Side-chain swaps in a nanobody designed against an OmpH family protein

The target was an OmpH family outer membrane protein from the Bacteroidota/Chlorobiota group, possibly a single domain of it: MKIFYRALFIFPVVFLCQYSANAQVNIGTVRFAEIVTEMPEYKTVESQVESAQKVYQDTIQRYQANLEQEMTTFRQQQGVYPPEKKVEEEQRINQLYQRALEYQNAHLGPGGTIAQYTQTLLQPLEKQVINAIRTVAQQKRLAIVFNEQGALYVDQSVDITLDVQLYLKNAR

The starting nanobody, numbered sequentially rather than by an antibody scheme, was: QVQLVESGGGLVQAEGSLRLSCLVSGDNSFVLAWGWYRQAPGKQREFVARIRLLIGAEYADSVRGRFTISKDNSKKTLYLQMGSLQPEDTAVYYCRLEQLWEYWGQGTQVTVSS

Co-folded model of the target and the binder:
């Protein structure tokens, strides 16, 4: 499962007007996700997220087992419950069901604990890459650098991915 | 009360594919599992695949890798995508919904010819 790497930086495209019809275009591109996911620190992030995720997954397995037991017991016993007890047990099981769903969503769902933790761990890596891109862009006198994922065509001569990777490697 | 209606069965040649659907109607609150079971002539009903509420999909060993269970909550429909079908997959396939009570559909016939 490699879906937890997220959101591209969207850079505004401001291209010079017709007065620059023959001007040299100083544009670079990067494969941002590739740079981040190939950093040695990224494997540590993956490991930390997996460890944190396991705690919630173990609790979720217990919720599932408890719900299965509670509903089996209800089905076996409900015929002997007084009517008020039957309603009471149904409401109690419903509350347990809702707590289990809330737990799963709160911790493993979109925007939940694991998603926020992952973003927190990735943020310093992403900042390092952005700073490296800025430095390489300044050295090459580039006005703008785009993430390649949004491009339909990229000439190899404007791709600075390797330069950014080498910069990051040498700065360690 | 919950009602389950299966569809998509039929005759198919070996190595073929079918997609079964199960339309769920009525109050489907508190569902713990959405499942498919099958019964071949002269045999007991057996588990094929299910989605457990918090755990996700589980498959019988005999269908793992060939069948895929899924659900579409907006259409209230449970699916079974069956691939690489073999004659031993011939059976009546039943949809099952587990909540406070167990609900079963009436079944849909799947026949796989050599």
């Amino acid at each position: 499962m490699k879906i937890f790497y997220r959101a591209l930086f969207i850079f505004p495209v401001v291209f010079l007007c017709q007065y620059s019809a023959n001007a040299q275009v100083n544009i670079g591109t990067v494969r941002f996700a590739e740079i981040v996911t190939e950093m040695p620190e990224y494997k540590t992030v993956e490991s930390q997220v997996e460890s944190a995720q396991k705690v919630y997954q173990d609790t979720i397995q217990r919720y599932q087992a408890n719900l299965e037991q509670e509903m089996t017991t209800f089905r076996q016993q409900q015929g002997v419950y007084p009517p008020e007890k039957k309603v009471e047990e149904e409401q109690r099981i419903n509350q347990l069901y809702q707590r289990a769903l809330e737990y799963q969503n709160a911790h493993l769902g979109p925007g939940g604990t694991i998603a926020q933790y992952t973003q927190t761990l990735l943020q310093p890596l992403e900042k390092q890459v952005i700073n490296a891109i800025r430095t390489v862009a300044q050295q090459k006198r580039l006005a703008i650098v785009f993430n390649e994922q949004g491009a339909l065509y990229v000439d190899q001569s404007v791709d600075i991915t390797l330069d950014v990777q080498l910069y990051l490697k040498n700065a360690r | 009360q919950v009602q389950l209606v299966e569809s998509g069965g039929g005759l198919v040649q070996a190595e073929g594919s079918l997609r079964l659907s199960c339309l769920v109607s009525g109050d489907n609150s508190f569902v713990l599992a959405w499942g498919w079971y099958r019964q071949a002539p002269g045999k007991q009903r057996e588990f094929v695949a299910r989605i457990r509420l918090l755990i996700g999909a589980e498959y019988a060993d005999s269908v793992r890798g060939r069948f895929t269970i899924s659900k579409d909550n907006s259409k209230k429909t449970l699916y079974l995508q069956m691939g690489s079908l073999q004659p031993e997959d011939t059976a009546v396939y039943y949809c099952r919904l587990e909540q406070l009570w167990e609900y079963w559909g009436q079944g849909t016939q799947v026949t796989v010819s050599s």

All structures and outcomes below are a model's predictions, plausible but not verified by experiment.

The first trial made the swap L54N in the binder's CDR2. The leucine lay against target I60, Y63, Q64, A100 and Q104, with backbone hydrogen bonds to Q64 and Q104. Predicted affinity fell sharply relative to the starting design, which remained the reference, the best design so far. No reliable binding pose emerged. A small, polar amide was probably a poor filler for this largely nonpolar pocket.

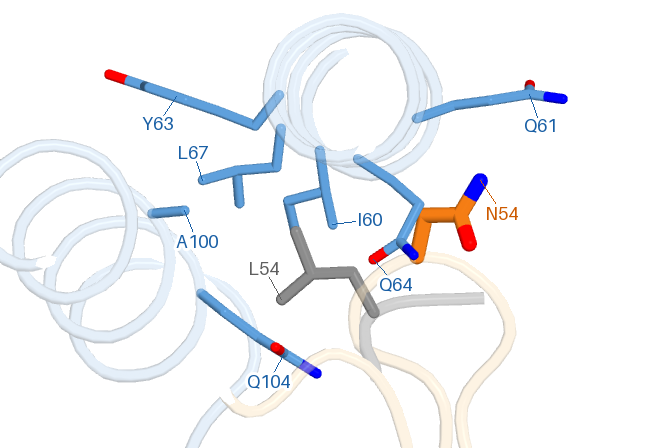
L54N beside target I60, Y63, Q64, A100 and Q104, with the old side chain gray, the new one orange and target residues blue. Each close-up shows one of several predicted models, with close polar atoms joined by dashes; a bond that most other predictions lack is treated as absent in the text.

In CDR3, E98Q replaced a glutamate that formed a salt bridge with target R75. The variant ranked worse and was dropped. Its placement was uncertain, but glutamine keeps glutamate's shape without its charge, so lost attraction to the arginine was the likely cause.

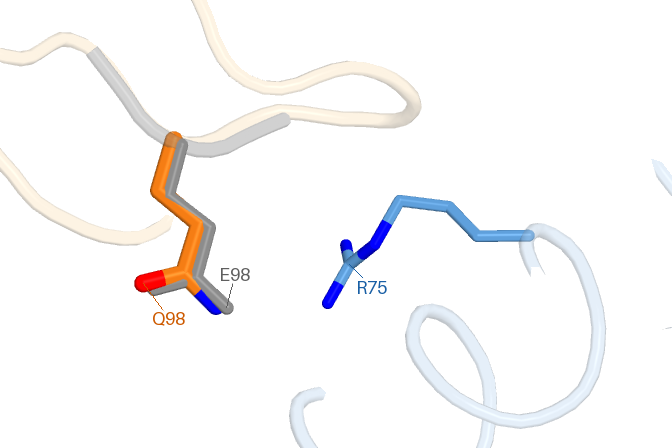
E98Q near target R75.

R52P changed a CDR2 arginine that rested on target Q64 and paired with target E68. The predicted effect was positive, and this design became the reference. Proline still touched Q64, while binder R50 took over the salt bridge to E68, and binder L32 gained contact and a backbone hydrogen bond with Q64. The compact, rigid ring may have steadied the loop and made room for its neighbors.

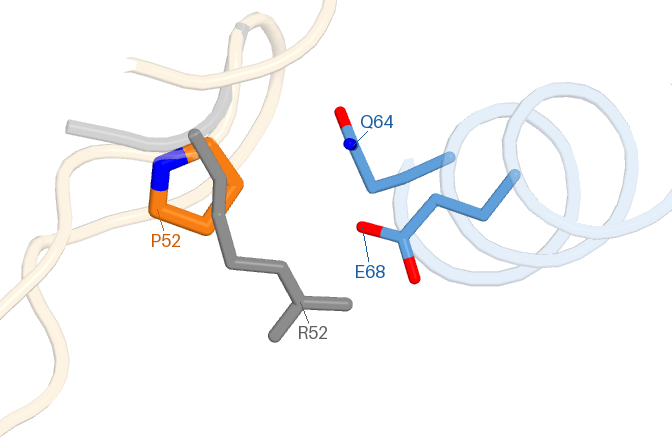
R52P with target Q64 and E68.

The next trial combined L32Q and L54K. In CDR1, L32 touched target Q64, L67, E68 and M71, while L54 sat against Y63, Q64 and A100. The pair was predicted to be severely damaging, and no dependable pose was found. Both swaps put polar groups on mostly nonpolar surfaces, so either could have been responsible.

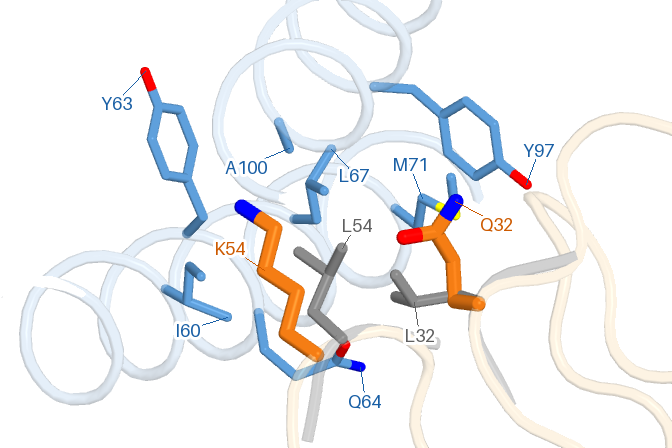
L32Q and L54K laid onto the earlier design's pose, with target Y63, Q64, L67, M71 and A100.

L54F put an aromatic ring in place of the leucine beside target Y63, Q64 and A100. It was predicted to be tolerated, with no clear gain, so leucine stayed. Phenylalanine reached target I60, L101 and Q104 but gave up Y63 and the backbone bond to Q104. It appeared to trade one reasonable nonpolar fit for another.

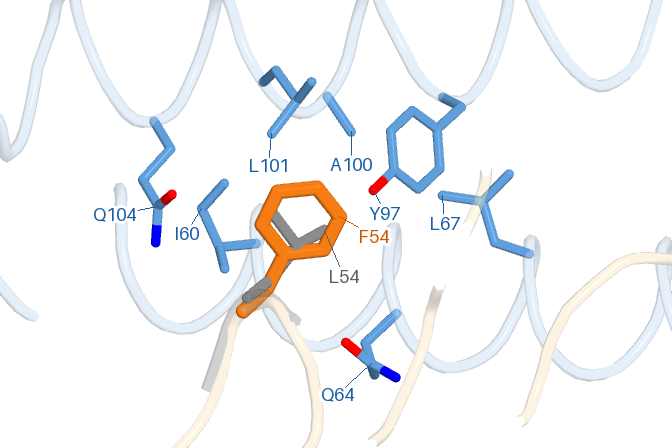
L54F among target I60, Q64, A100, L101 and Q104.

One position earlier, L53Y replaced a leucine that nestled against target Y97 and L101 and bonded to Q64 through its backbone. The design ranked far worse. The model could not settle on a pose, and a long, rigid ring may simply have exceeded the space available.

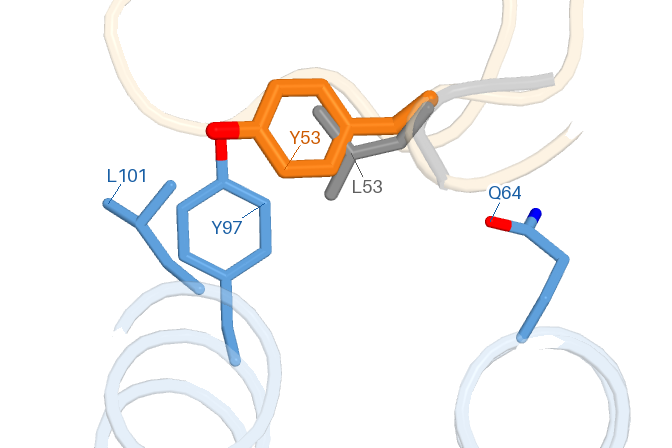
L53Y with target Q64, Y97 and L101.

R50L removed the binder arginine now paired with target E68. Predicted affinity fell, and the arginine was kept. Leucine made no lasting contact with the target, which suggested that the position needed length and positive charge. The salt bridge to target R75 also passed from binder E102 to E98.

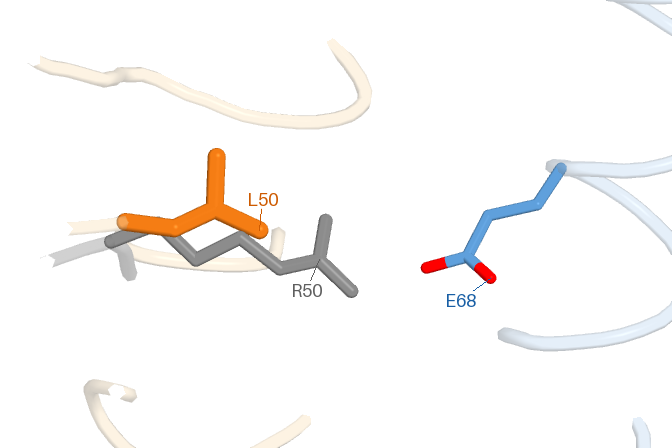
R50L near target E68.

L32M offered a more flexible chain where leucine met target Q64, L67, E68 and M71. The ranking was essentially unchanged, and the swap was not adopted. Methionine kept the backbone bond to Q64, covered L67, E68 and M71, and reached target Y97. The patch seemed to accept more than one nonpolar shape.

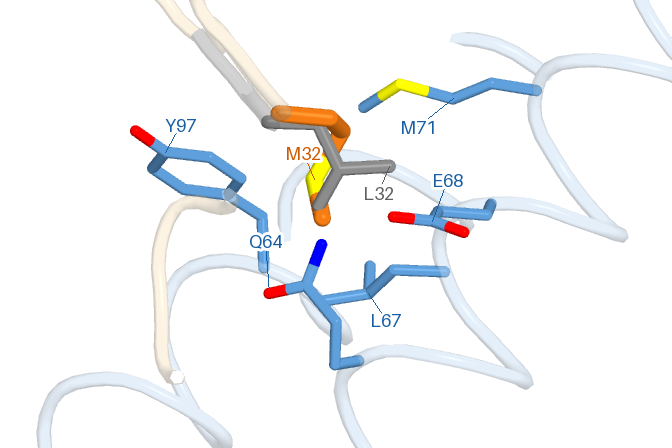
L32M with target Q64, L67, E68, M71 and Y97.

L32K was then tried together with W101Y, which changed a CDR3 tryptophan lying on target Q78. The predicted effect was strongly negative, with no trustworthy pose. A lysine charge against target L67 and M71 was a plausible cause, although this trial could not separate the two swaps.

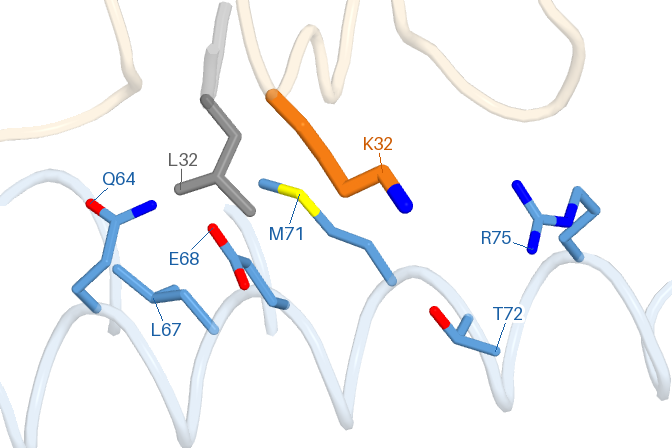
L32K near target L67, E68, M71 and R75.

E102S shortened a CDR3 glutamate that leaned on target R75 and formed a salt bridge with it. This variant ranked worse and was set aside. Serine only grazed the arginine, probably because it lacked both the reach and the charge.

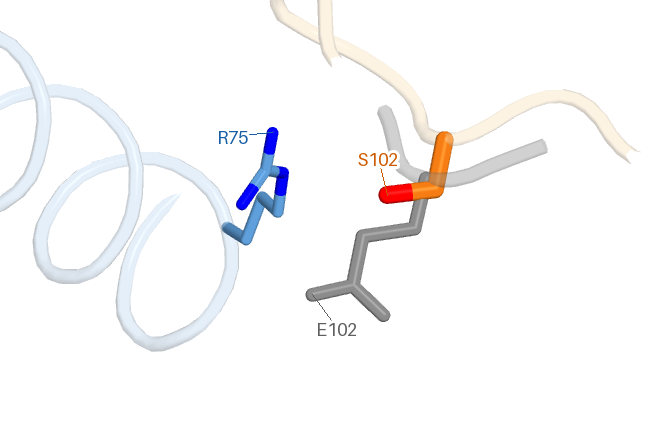
E102S beside target R75.

Q99T altered a CDR3 residue whose backbone was hydrogen-bonded to target R75. It was predicted to be advantageous and joined P52 in the reference. Threonine kept that bond, while binder E102 lost its salt bridge to R75 and binder L54 its contact with A100. The contacts did not explain the gain, though a branched side chain might have favored a useful loop shape.

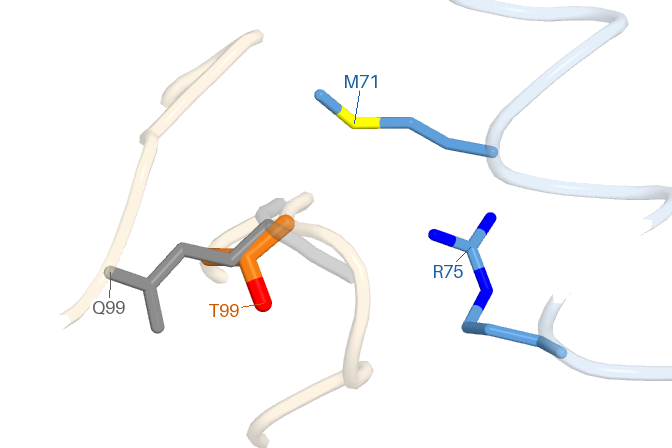
Q99T with target M71 and R75.

V31M and L53W were made together. Binder V31 held target Y97 through a backbone hydrogen bond, and L53 lay against Y97 and L101. Predicted affinity fell steeply, and no clear pose remained. Crowding by tryptophan would match the L53Y result, but the methionine could also have contributed.

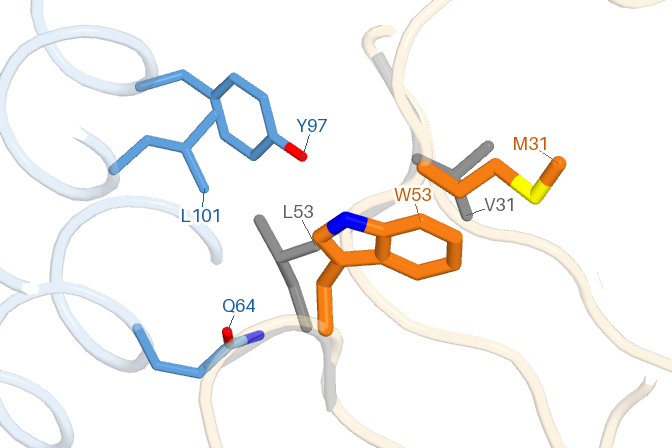
V31M and L53W with target Q64, Y97 and L101.

Another trial paired L53W, again beside target Y97 and L101, with R96W, which replaced a CDR3 arginine close to the like charge of target R75. The combination ranked far worse and could not be placed reliably. Any relief from repulsion was apparently outweighed. All the large setbacks involving position 53 shared an aromatic ring there, which pointed to a size limit.

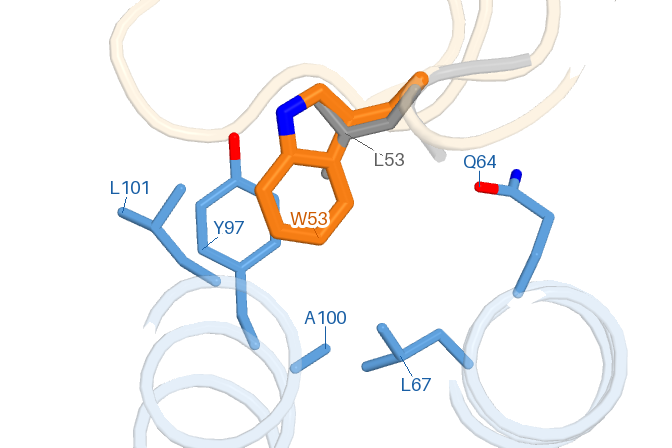
L53W among target Q64, L67, Y97, A100 and L101.

P52I and W101Y changed the proline resting on target Q64 and a tryptophan that now only brushed target R75 and E90. The predicted effect was negative, and neither was retained. Tyrosine gained contact with target F74 and a hydrogen bond to E90, and isoleucine still touched Q64, but binder L32 and L53 both lost their backbone bonds to Q64. That fitted a loop-shaping role for proline, though neither swap was tested alone.

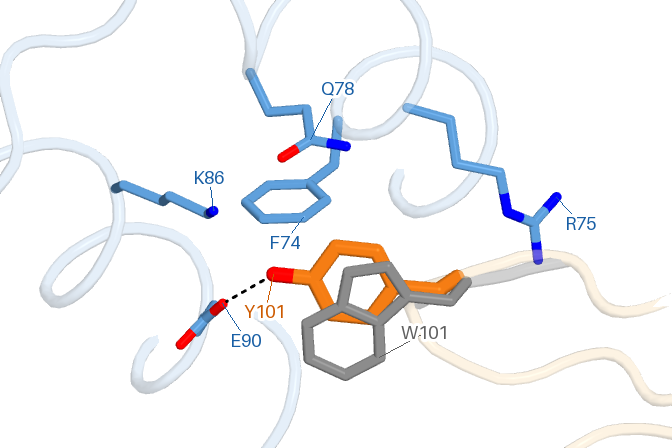
W101Y with target F74, R75 and E90.

L32F enlarged the leucine that contacted target Q64, L67, E68 and M71. Predicted affinity held roughly level, leaving the reference unchanged. The ring spanned target L67, M71, I93 and Y97, but the E68 contact and the backbone bond to Q64 disappeared. Wider nonpolar coverage may have just offset those losses.

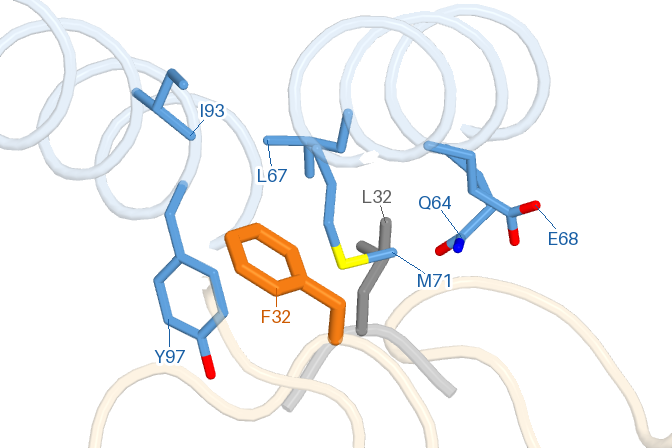
L32F with target Q64, L67, M71, I93 and Y97.

L54Y replaced the leucine then set against target I60, Y63 and Q64. The swap was predicted to be highly damaging, and the model found no convincing pose. Since phenylalanine had been tolerated in the previous reference, the added hydroxyl was the likely problem, being either too long or too polar for the pocket.

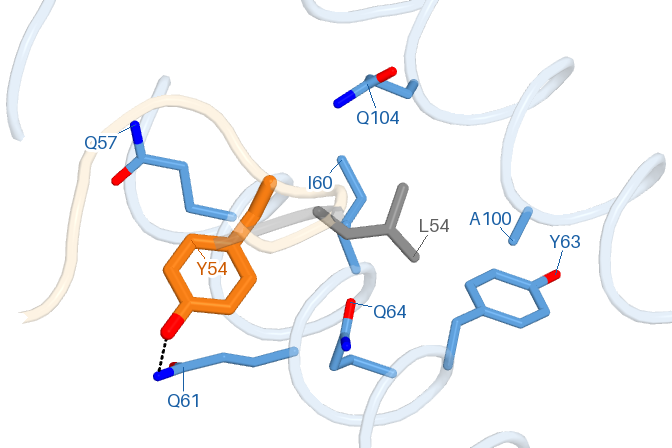
L54Y among target I60, Y63, Q64, A100 and Q104.

V31H and L54V changed the valine whose backbone bonded to target Y97 and the leucine beside target I60, Y63 and Q64. This design ranked far worse. Histidine hardly met Y97, and valine kept only I60 and Q64, without either backbone bond. Binder F30 also slipped from target N94, and binder I55 from Q64. Valine may have underfilled the pocket, but histidine could have shared the blame.

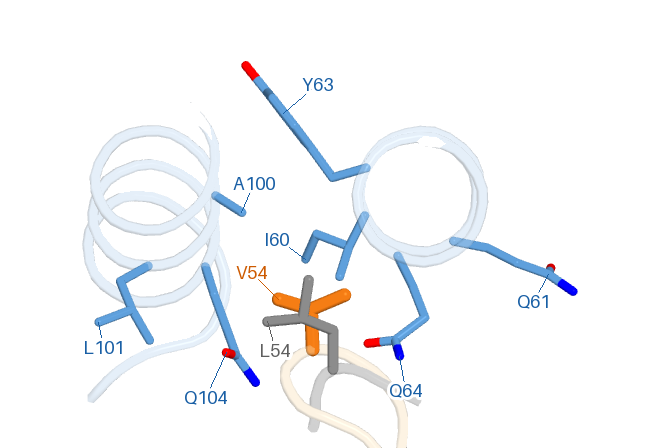
L54V with target I60, Y63, Q64 and Q104.

F30M was combined with L32F in CDR1, where F30 lay on target N94 and Y97, and L32 on Q64, L67, E68 and M71. Predicted affinity rose, and the pair entered the reference. Methionine added target I93 to the old contacts, while F32 covered L67, M71, I93 and Y97 and this time kept its backbone bond to Q64. Binder L54 regained A100, and binder E98 met M71. Because L32F alone had been neutral, the gain probably required methionine, by itself or by accommodating the nearby ring.

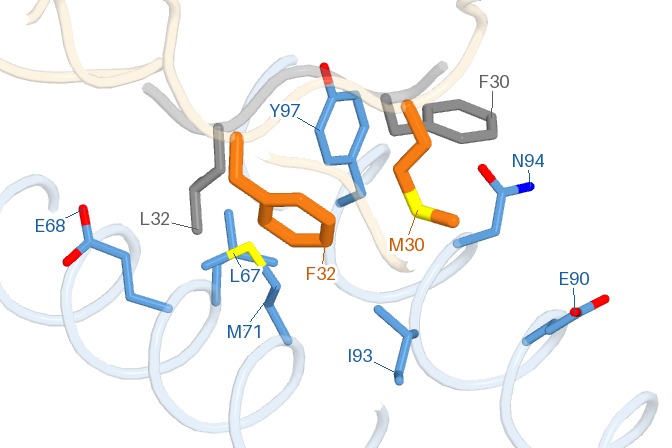
F30M and L32F with target L67, M71, I93, N94 and Y97.

That design, carrying F30M, L32F, R52P and Q99T, was the best overall. It ranked far better than the start, with moderate confidence in its modelled interface: QVQLVESGGGLVQAEGSLRLSCLVSGDNSMVFAWGWYRQAPGKQREFVARIPLLIGAEYADSVRGRFTISKDNSKKTLYLQMGSLQPEDTAVYYCRLETLWEYWGQGTQVTVSS

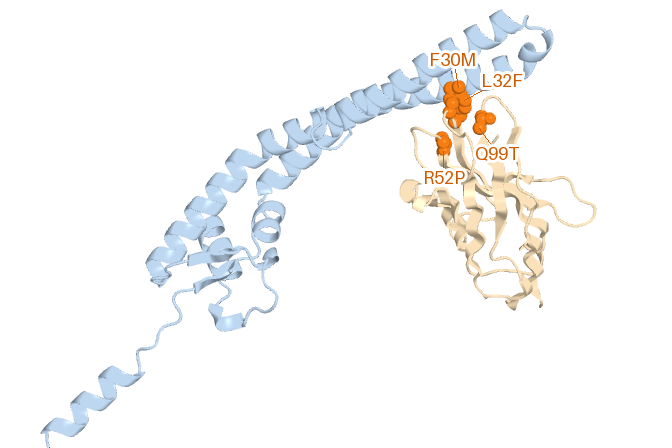
The whole final complex, with the target pale blue, the binder pale orange and side chains that differ from the start as orange spheres.

The predictions favored nonpolar side chains of suitable size against this helical surface. Binder position 54 suited leucine or phenylalanine near target I60, Q64 and A100, and position 53 suited leucine against Y97 and L101. Position 32 accepted leucine, methionine or phenylalanine over target L67 and M71, with the best result coming from phenylalanine alongside M30. Binder L100, never varied, covered target M71, F74, E90 and I93.

Around that core, the model preferred proline at binder position 52, threonine at 99 and an arginine at 50 facing target E68, with backbone bonds to target Q64, R75, Y97 and Q104 intact. Glutamates at binder positions 98 and 102 outperformed the neutral replacements tried, although neither formed a salt bridge with R75 in the final model. The predictions argued against large aromatics at 53, against asparagine or tyrosine at 54 and, on the weaker evidence of paired swaps, against lysine or valine at 54 and polar or charged side chains at 32.